Interviewer: The target is a helix-turn-helix protein from Cytophagales, possibly a single domain of it.

Its sequence is: MATFGEYLRTERNKKGLNQSDFGQGIGIIMTDISKIENGRKKFPFANLAKLAEFINTDIEKIKNLFVADILVEEAHKYECSDIVFSLAEEQSKYIKNKNVKQGEIIF

The starting design, an 87-residue minibinder, is: SSKKEIYEKILEGFEDVVEALENDISDAINYIKKNGASPKALRELAKLQRNYKKAFALYKLVKKAGPGGDPDELQKMLDDLLAEIEQ

In silico complex, binder last:
């Protein structure tokens, strides 16, 4: 499993592009591509759709990788154990189930 | 912002360009090791190396000059370098 920045670098190298040419394809300047690949800057959410199109990949996969980086960073910021991710999964399931029950009453 | 703060931001911009080109050169060399030294790959590496040589030389010049220089000239040098690389 790779970080989002490592994933981006891998996909760029698959296309055989330098950071300048890759960045032109997705609307991001060369120095920002370098920072994002090295984990020093967050990929801009607004450009995820362009990235997905440019590398011909499912945007849901890319969005999940993007958000996973955010979740890990937040957990590390507060020095959480890895249990936090199991709790997050359970909370997500609980919230989804609660919303379905609330939506079942329809005329 | 102070003149020193503006200089430091411009110097950081040059450092960012140098680092990006170093990453690209490393990746281009690895690409050649994996896929062979095609004429296209060699031309791309040569272009990256020329850009790196220029960027590093400008970085050293700006660093040696220090914050006493004209910020507008330094910013133009950085902007021109980036424009040349993006071509």
């Amino acid at each position: 499993m790779a970080t989002f920045g490592e994933y981006l670098r891998t996909e760029r190298n698959k296309k055989g592009l330098n950071q300048s040419d890759f960045g032109q394809g997705i609307g991001i300047i060369m120095t920002d591509i370098s920072k994002i690949e090295n984990g020093r800057k967050k990929f801009p959410f607004a450009n995820l759709a362009k990235l997905a199109e440019f590398i011909n990949t499912d945007i849901e996969k890319i969005k999940n990788l993007f958000v996973a980086d955010i979740l890990v960073e937040e957990a590390h910021k507060y020095e959480c154990s890895d249990i936090v991710f199991s709790l997050a999964e359970e909370q997500s399931k609980y919230i989804k189930n609660k919303n379905v029950k609330q939506g079942e009453i329809i005329f | 912002s102070s003149k020193k703060e503006i200089y430091e931001k411009i110097l950081e911009g040059f450092e960012d360009v140098v680092e990006a080109l170093e990453n690209d050169i490393s990746d281009a060399i690895n690409y050649i090791k994996k896929n062979g030294a095609s004429p296209k790959a060699l031309r791309e590496l040569a272009k990256l190396q020329r850009n790196y040589k220029k960027a590093f030389a400008l970085y050293k010049l700006v660093k040696k000059a220090g914050p006493g220089g004209d910020p507008d000239e330094l910013q133009k040098m950085l902007d021109d370098l980036l424009a040349e690389i993006e071509q």

What is the site like?

Designer: It is mostly helical. The target offers positive charges at Arg9, Arg12, Lys35 and Arg40, a hydrophobic side chain at Met30, and polar groups such as Asn18, in a loop, and Gln24. The binder lays helix 1 across this surface, with helices 2 and 3 adding contacts. All the structures and binding outcomes discussed here are computed, and none is measured.

Interviewer: Each round is compared with the working design, the best one so far. What does the swap D16K do?

Designer: It ranks far worse. Asp16, on binder helix 1, rests against target Thr31 and forms a salt bridge with Lys35. With lysine, the binder has no reliable placement, plausibly because an attraction becomes a repulsion between positive charges.

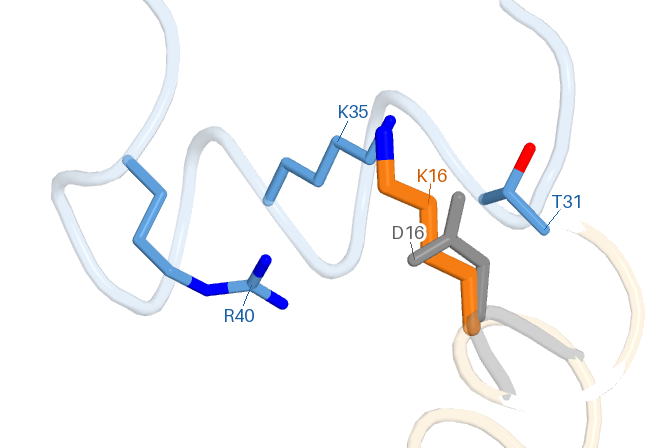
D16K overlaid on the earlier pose, with the old side chain gray, the new one orange, and target Thr31, Lys35 and Arg40 blue. Here and below, any dashes link polar atoms that lie close in one sampled model; the text goes by what most predictions agree on, which may be fewer bonds.

Interviewer: What about E86T, on helix 3?

Designer: That variant underperforms in silico. Binder Glu86 hydrogen-bonds to target Gln24 through its backbone, and with threonine the pose is uncertain. Threonine has the same backbone groups, so that contact doesn't explain the drop.

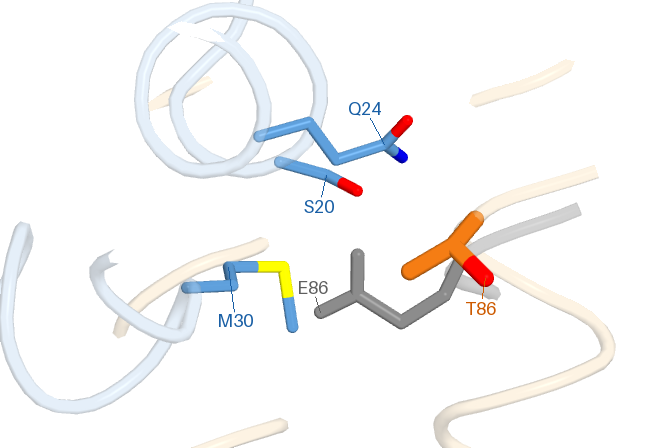
E86T beside target Ser20, Gln24 and Met30.

Interviewer: And D16E, which keeps the charge?

Designer: It is a poorer predicted binder. Glutamate is a methylene longer than the aspartate that pairs with target Lys35, and no dependable pose emerges. I infer that in this design, where the charge sits matters along with its sign.

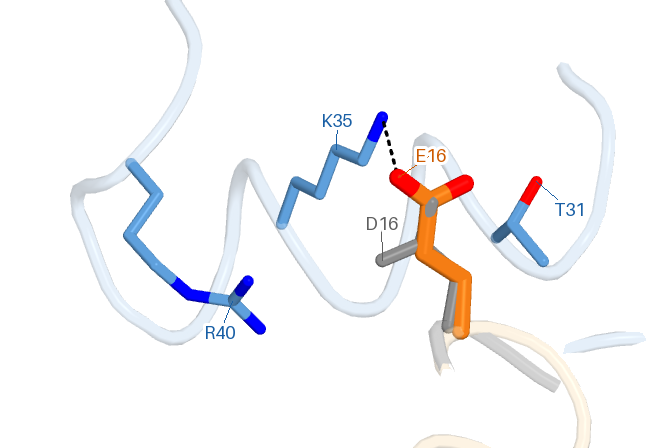
D16E with target Thr31, Lys35 and Arg40.

Interviewer: How does E44N fare, on helix 2?

Designer: It ranks better and becomes the working design. The shorter, neutral asparagine keeps the hydrogen bond to target Asn18. Binder Tyr31 now meets target Gly16 and binder Leu48 meets Asn18, though binder Asn23 loses its hydrogen bond to target Ser34. A shorter side chain may let that target loop settle closer.

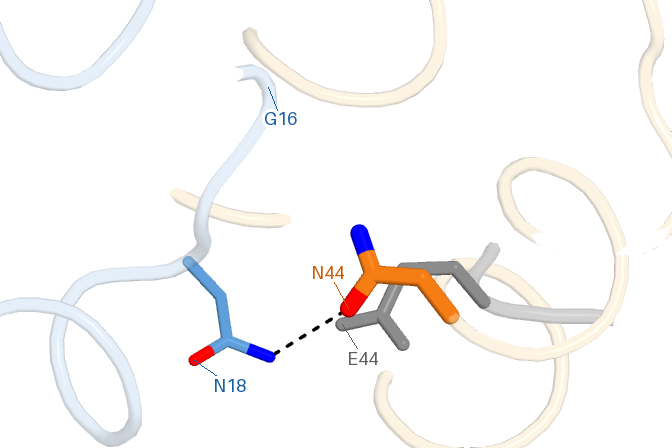
E44N beside target Gly16 and Asn18.

Interviewer: Back on helix 1, what happens with D24Y?

Designer: It is predicted to impair binding severely. Binder Asp24 forms a salt bridge with target Arg12, nestles against Asn18 and Gln19, and hydrogen-bonds to the Gln19 backbone. The variant can't be placed with confidence, and a bulky, neutral ring probably suits none of those roles.

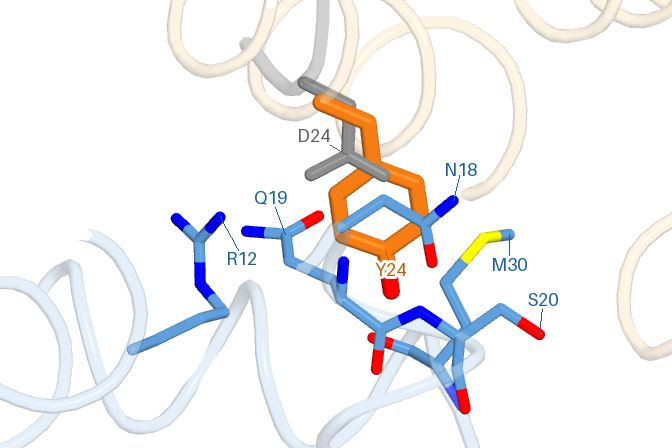
D24Y overlaid on the earlier pose, near target Arg12, Asn18 and Gln19.

Interviewer: And D24T+D27N?

Designer: The pair ranks far worse. Binder Asp27, a turn along from Asp24, forms salt bridges with target Arg9 and Arg12. Neutralizing both aspartates likely deprives those arginines of partners, but the pose is uncertain and the swaps' effects can't be separated.

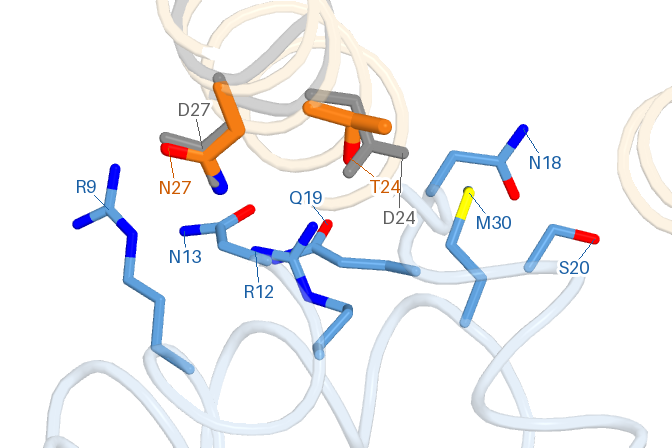
D24T+D27N overlaid on the earlier pose, near target Arg9, Arg12 and Gln19.

Interviewer: What comes of L21M+D24T?

Designer: The predicted effect is strongly negative, with no trustworthy pose. Leu21, on binder helix 1, only grazes target Met30, whereas Asp24 is closely engaged. Losing the aspartate is the common thread in these three rounds, so I suspect it, without clearing the methionine.

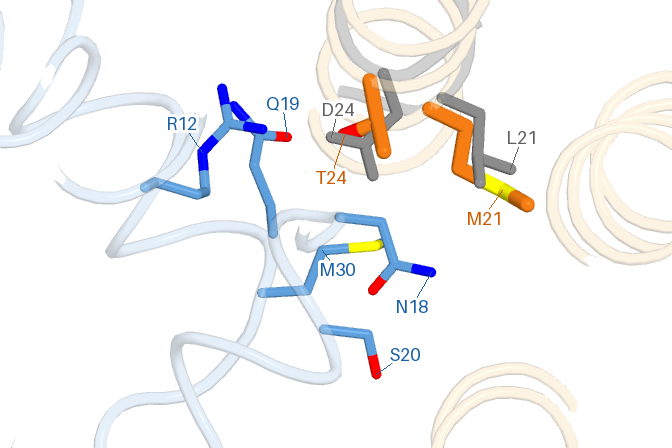
L21M+D24T overlaid on the earlier pose, near target Arg12, Gln19 and Met30.

Interviewer: How about D16Q+E86K?

Designer: It underperforms badly in silico. Binder Gln16 still lies against target Thr31 and Lys35, but has no salt bridge. Binder Lys86 touches target Gln24 without the hydrogen bonds that Glu86 makes to Ser20 and Gln24 in the working design. Both swaps make the binder more positive, which may sit poorly with this basic site.

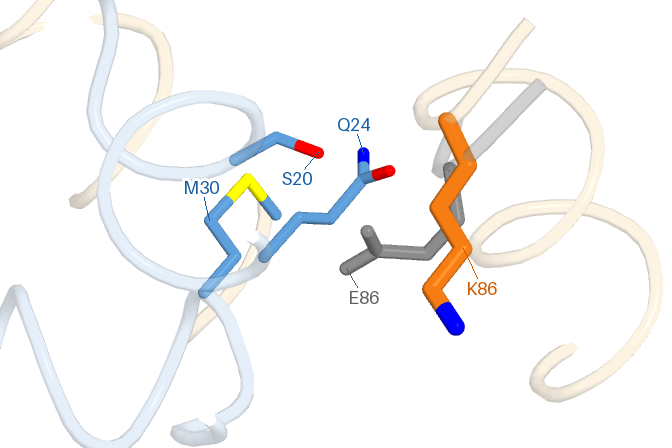
E86K beside target Ser20, Gln24 and Met30.

Interviewer: What do E19Q+N23Q do on helix 1?

Designer: Together they outperform the working design in silico, and both are carried forward. Binder position 19 gives up its salt bridge and now only brushes target Arg40. Meanwhile binder Gln23 leans on target Arg9 and hydrogen-bonds to Glu37 and Asn38, where asparagine made only glancing contacts. The extra reach may outweigh the lost bridge, though this round isolates neither swap.

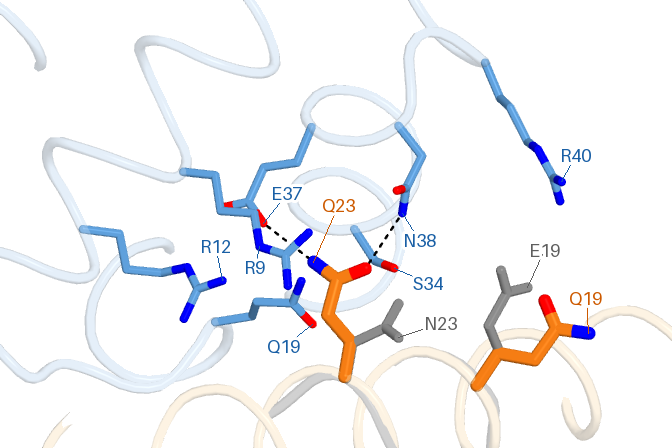
E19Q+N23Q with target Arg9, Glu37, Asn38 and Arg40.

Interviewer: And L82V, on helix 3?

Designer: It ranks worse. Binder Leu82 just reaches target Met30 and Thr31, while the shorter valine makes no lasting contact. That light touch may matter, or the beta-branched valine may suit the helix less well.

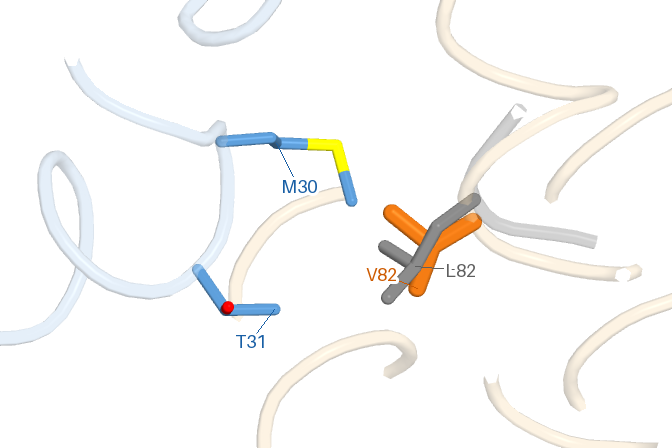
L82V near target Met30 and Thr31.

Interviewer: Where does Q23N+E86R land?

Designer: It is a poorer predicted binder. Back as asparagine, binder position 23 loses its hydrogen bonds to target Glu37 and Asn38. Binder Arg86 keeps the backbone bond to target Gln24, but binder Asp16 no longer fits snugly against target Lys35. Shorter reach or added positive charge could be responsible.

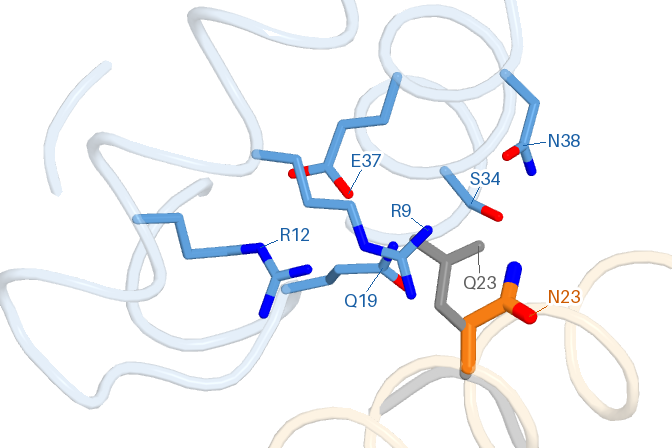
Q23N with target Arg9, Glu37 and Asn38.

Interviewer: What about D16A+Q23M?

Designer: The predicted effect is negative. Binder Ala16 touches target Thr31 but loses Lys35, and binder Met23 lies along target Arg9, Glu37 and Asn38 without hydrogen bonds. Elsewhere, binder Gln19 gains a bond to target Asn38, while binder Glu86 loses its bond to target Gln24. The lost polar pairings probably outweigh the gain.

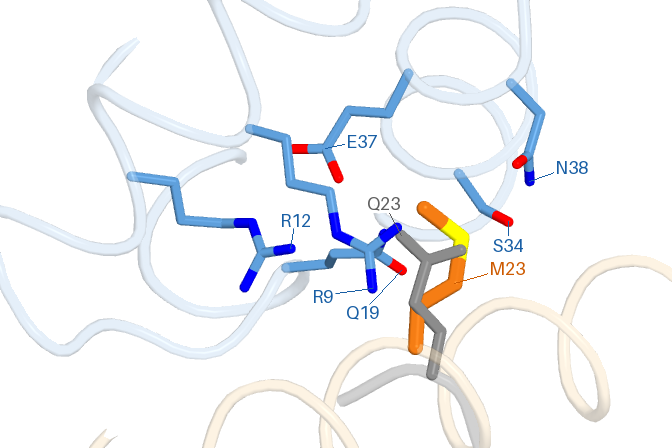
Q23M with target Arg9, Glu37 and Asn38.

Interviewer: And K3S+Q23S?

Designer: It ranks about the same, so the working design stays. Position 3, early in binder helix 1, has no stable target contact either way. Binder Ser23 trades glutamine's contacts for a hydrogen bond to target Arg9, which suggests a small polar residue can also serve there.

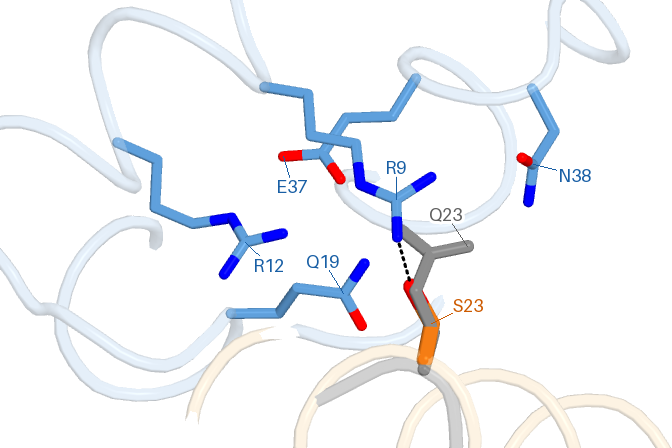
Q23S with target Arg9, Glu37 and Asn38.

Interviewer: How does E86L do?

Designer: Predicted binding is essentially unchanged, and the swap isn't kept. Leucine rests against target Gln24 in place of the backbone hydrogen bond. The binder apparently doesn't need a negative charge here.

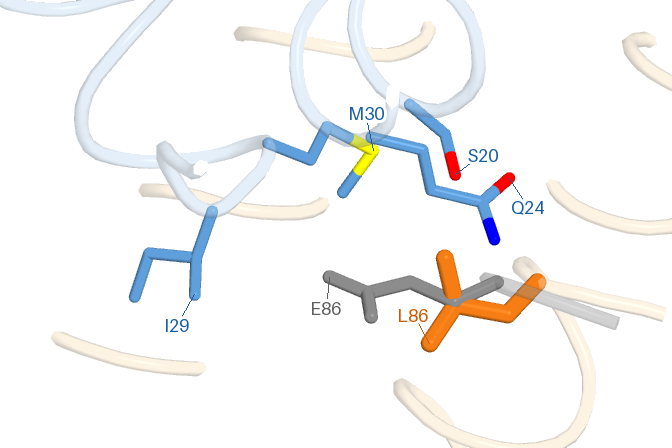
E86L beside target Ser20, Gln24, Ile29 and Met30.

Interviewer: What happens with D16Q+N44H?

Designer: It is a far poorer predicted binder, and its placement is unresolved. The swaps remove the charge that pairs with target Lys35 and put a larger ring where binder Asn44 bonds to target Asn18. Either could hurt, although D16Q also features in an earlier steep drop.

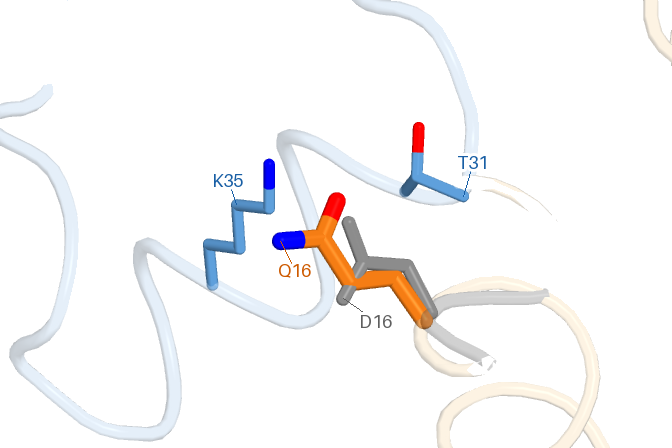
D16Q overlaid on the earlier pose, near target Thr31 and Lys35.

Interviewer: And E86A?

Designer: It is predicted to improve binding, and it joins the working design. The backbone hydrogen bond to target Gln24 persists, so the contacts don't explain the gain. Alanine is small and favors helices, which might be why it does better here than leucine or the beta-branched threonine.

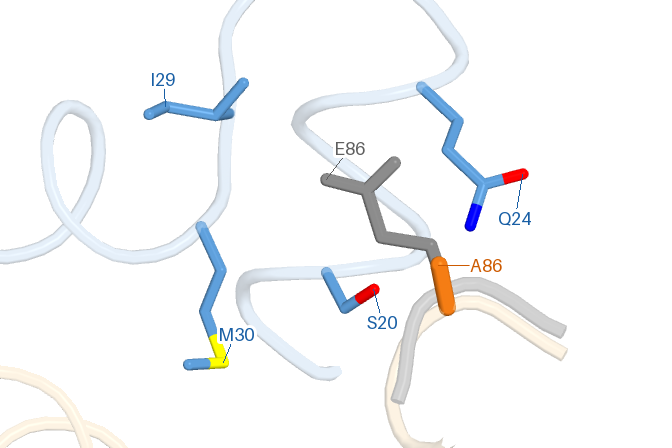
E86A beside target Ser20, Gln24, Ile29 and Met30.

Interviewer: What does L48F do on helix 2?

Designer: It ranks far worse. Binder Leu48 sits against target Asn18, and with phenylalanine no convincing pose remains. The rigid aromatic ring may be too large for the space beside that loop.

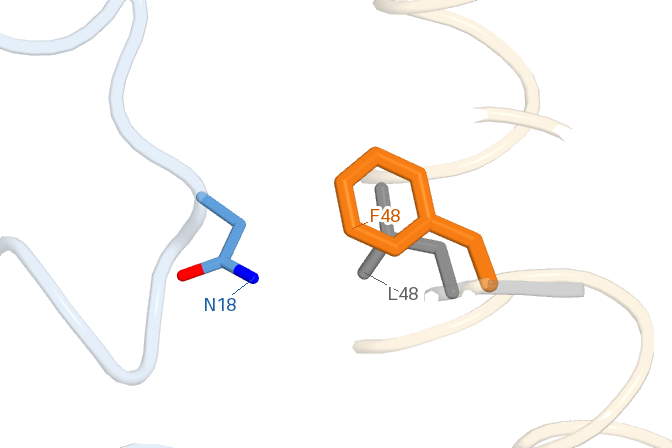
L48F beside target Asn18.

Interviewer: How about D27S+L82Q?

Designer: The pair underperforms heavily in silico, leaving the pose in doubt. Serine can't replace binder Asp27's salt bridges to target Arg9 and Arg12, and binder Gln82 puts a polar group where leucine skims target Met30. Both are plausible costs.

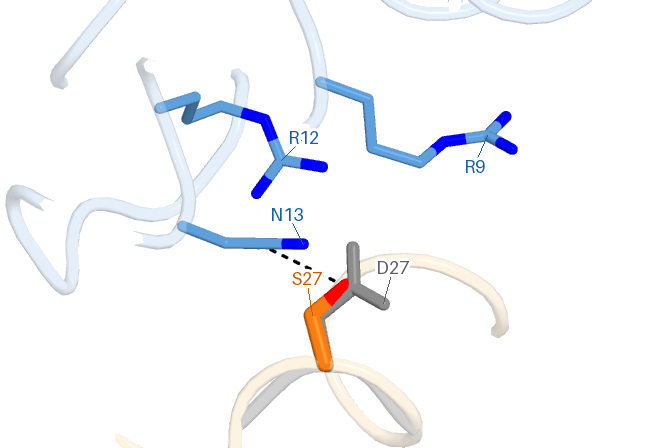
D27S with target Arg9, Arg12 and Asn13.

Interviewer: And D16E+L48V?

Designer: This is a better predicted binder, and both swaps are kept. Binder Glu16 still lies against target Thr31 and Lys35, but hydrogen-bonds to Ser34 and makes its salt bridge with Arg40. Binder Val48 keeps the contact with target Asn18.

Along helix 1, binder Ala20 gains a backbone hydrogen bond to target Gln19, and binder Leu21 takes over from Val17 against target Met30. Target Arg9 gains a hydrogen bond from binder Gln23 and loses its bridge to binder Asp27, which is also no longer near the like charge of target Glu37.

D16E alone ranks worse in the starting design, so context matters. Perhaps the smaller valine lets the binder shift, or E19Q leaves target Arg40 free for glutamate.

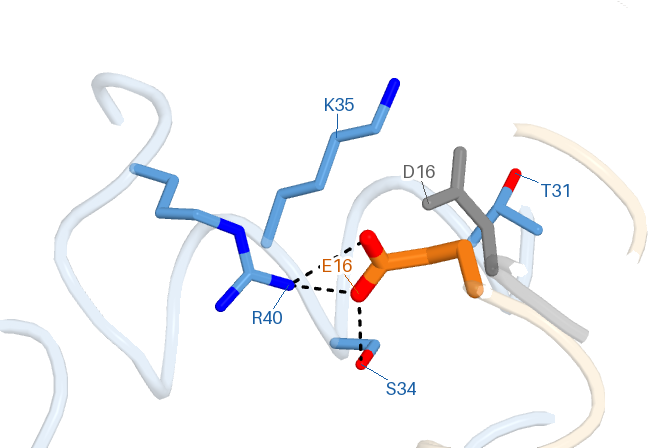
D16E with target Thr31, Ser34, Lys35 and Arg40.

Interviewer: Which design is best overall?

Designer: That one, carrying D16E+E19Q+N23Q+E44N+L48V+E86A. It ranks far better than the start, and its interface is predicted with confidence.

Its sequence is: SSKKEIYEKILEGFEEVVQALEQDISDAINYIKKNGASPKALRNLAKVQRNYKKAFALYKLVKKAGPGGDPDELQKMLDDLLAEIAQ

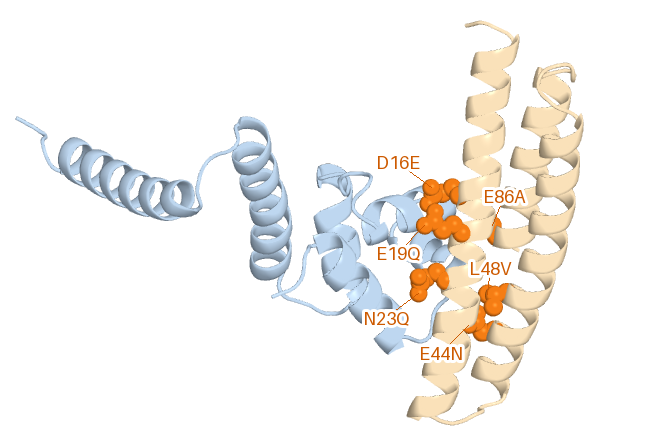
The final complex, with the target pale blue, the binder pale orange, and side chains that differ from the start as orange spheres.

Interviewer: So what does this target want from a binder?

Designer: The predictions favor well-placed acids on helix 1: Asp24 and Asp27 facing target Arg12, and an acid at binder position 16 reaching target Lys35 or Arg40, its best length depending on the rest of the design. At binder position 23 they favor a side chain that makes hydrogen bonds, such as glutamine, here alongside a neutral Gln19.

Around target Met30, the favored binder residues are hydrophobic: Ala20, Leu21 and Ile85, with Leu82 retained. Target Asn18 is best matched by compact partners, binder Asn44 and Val48, and alanine suits binder position 86, where the backbone makes the bond.

The predictions argue against neutralizing binder positions 16, 24 or 27, though much of that evidence comes from paired swaps. They also disfavor aromatic rings at 24 or 48, threonine at 86, and added positive charge facing this already basic site.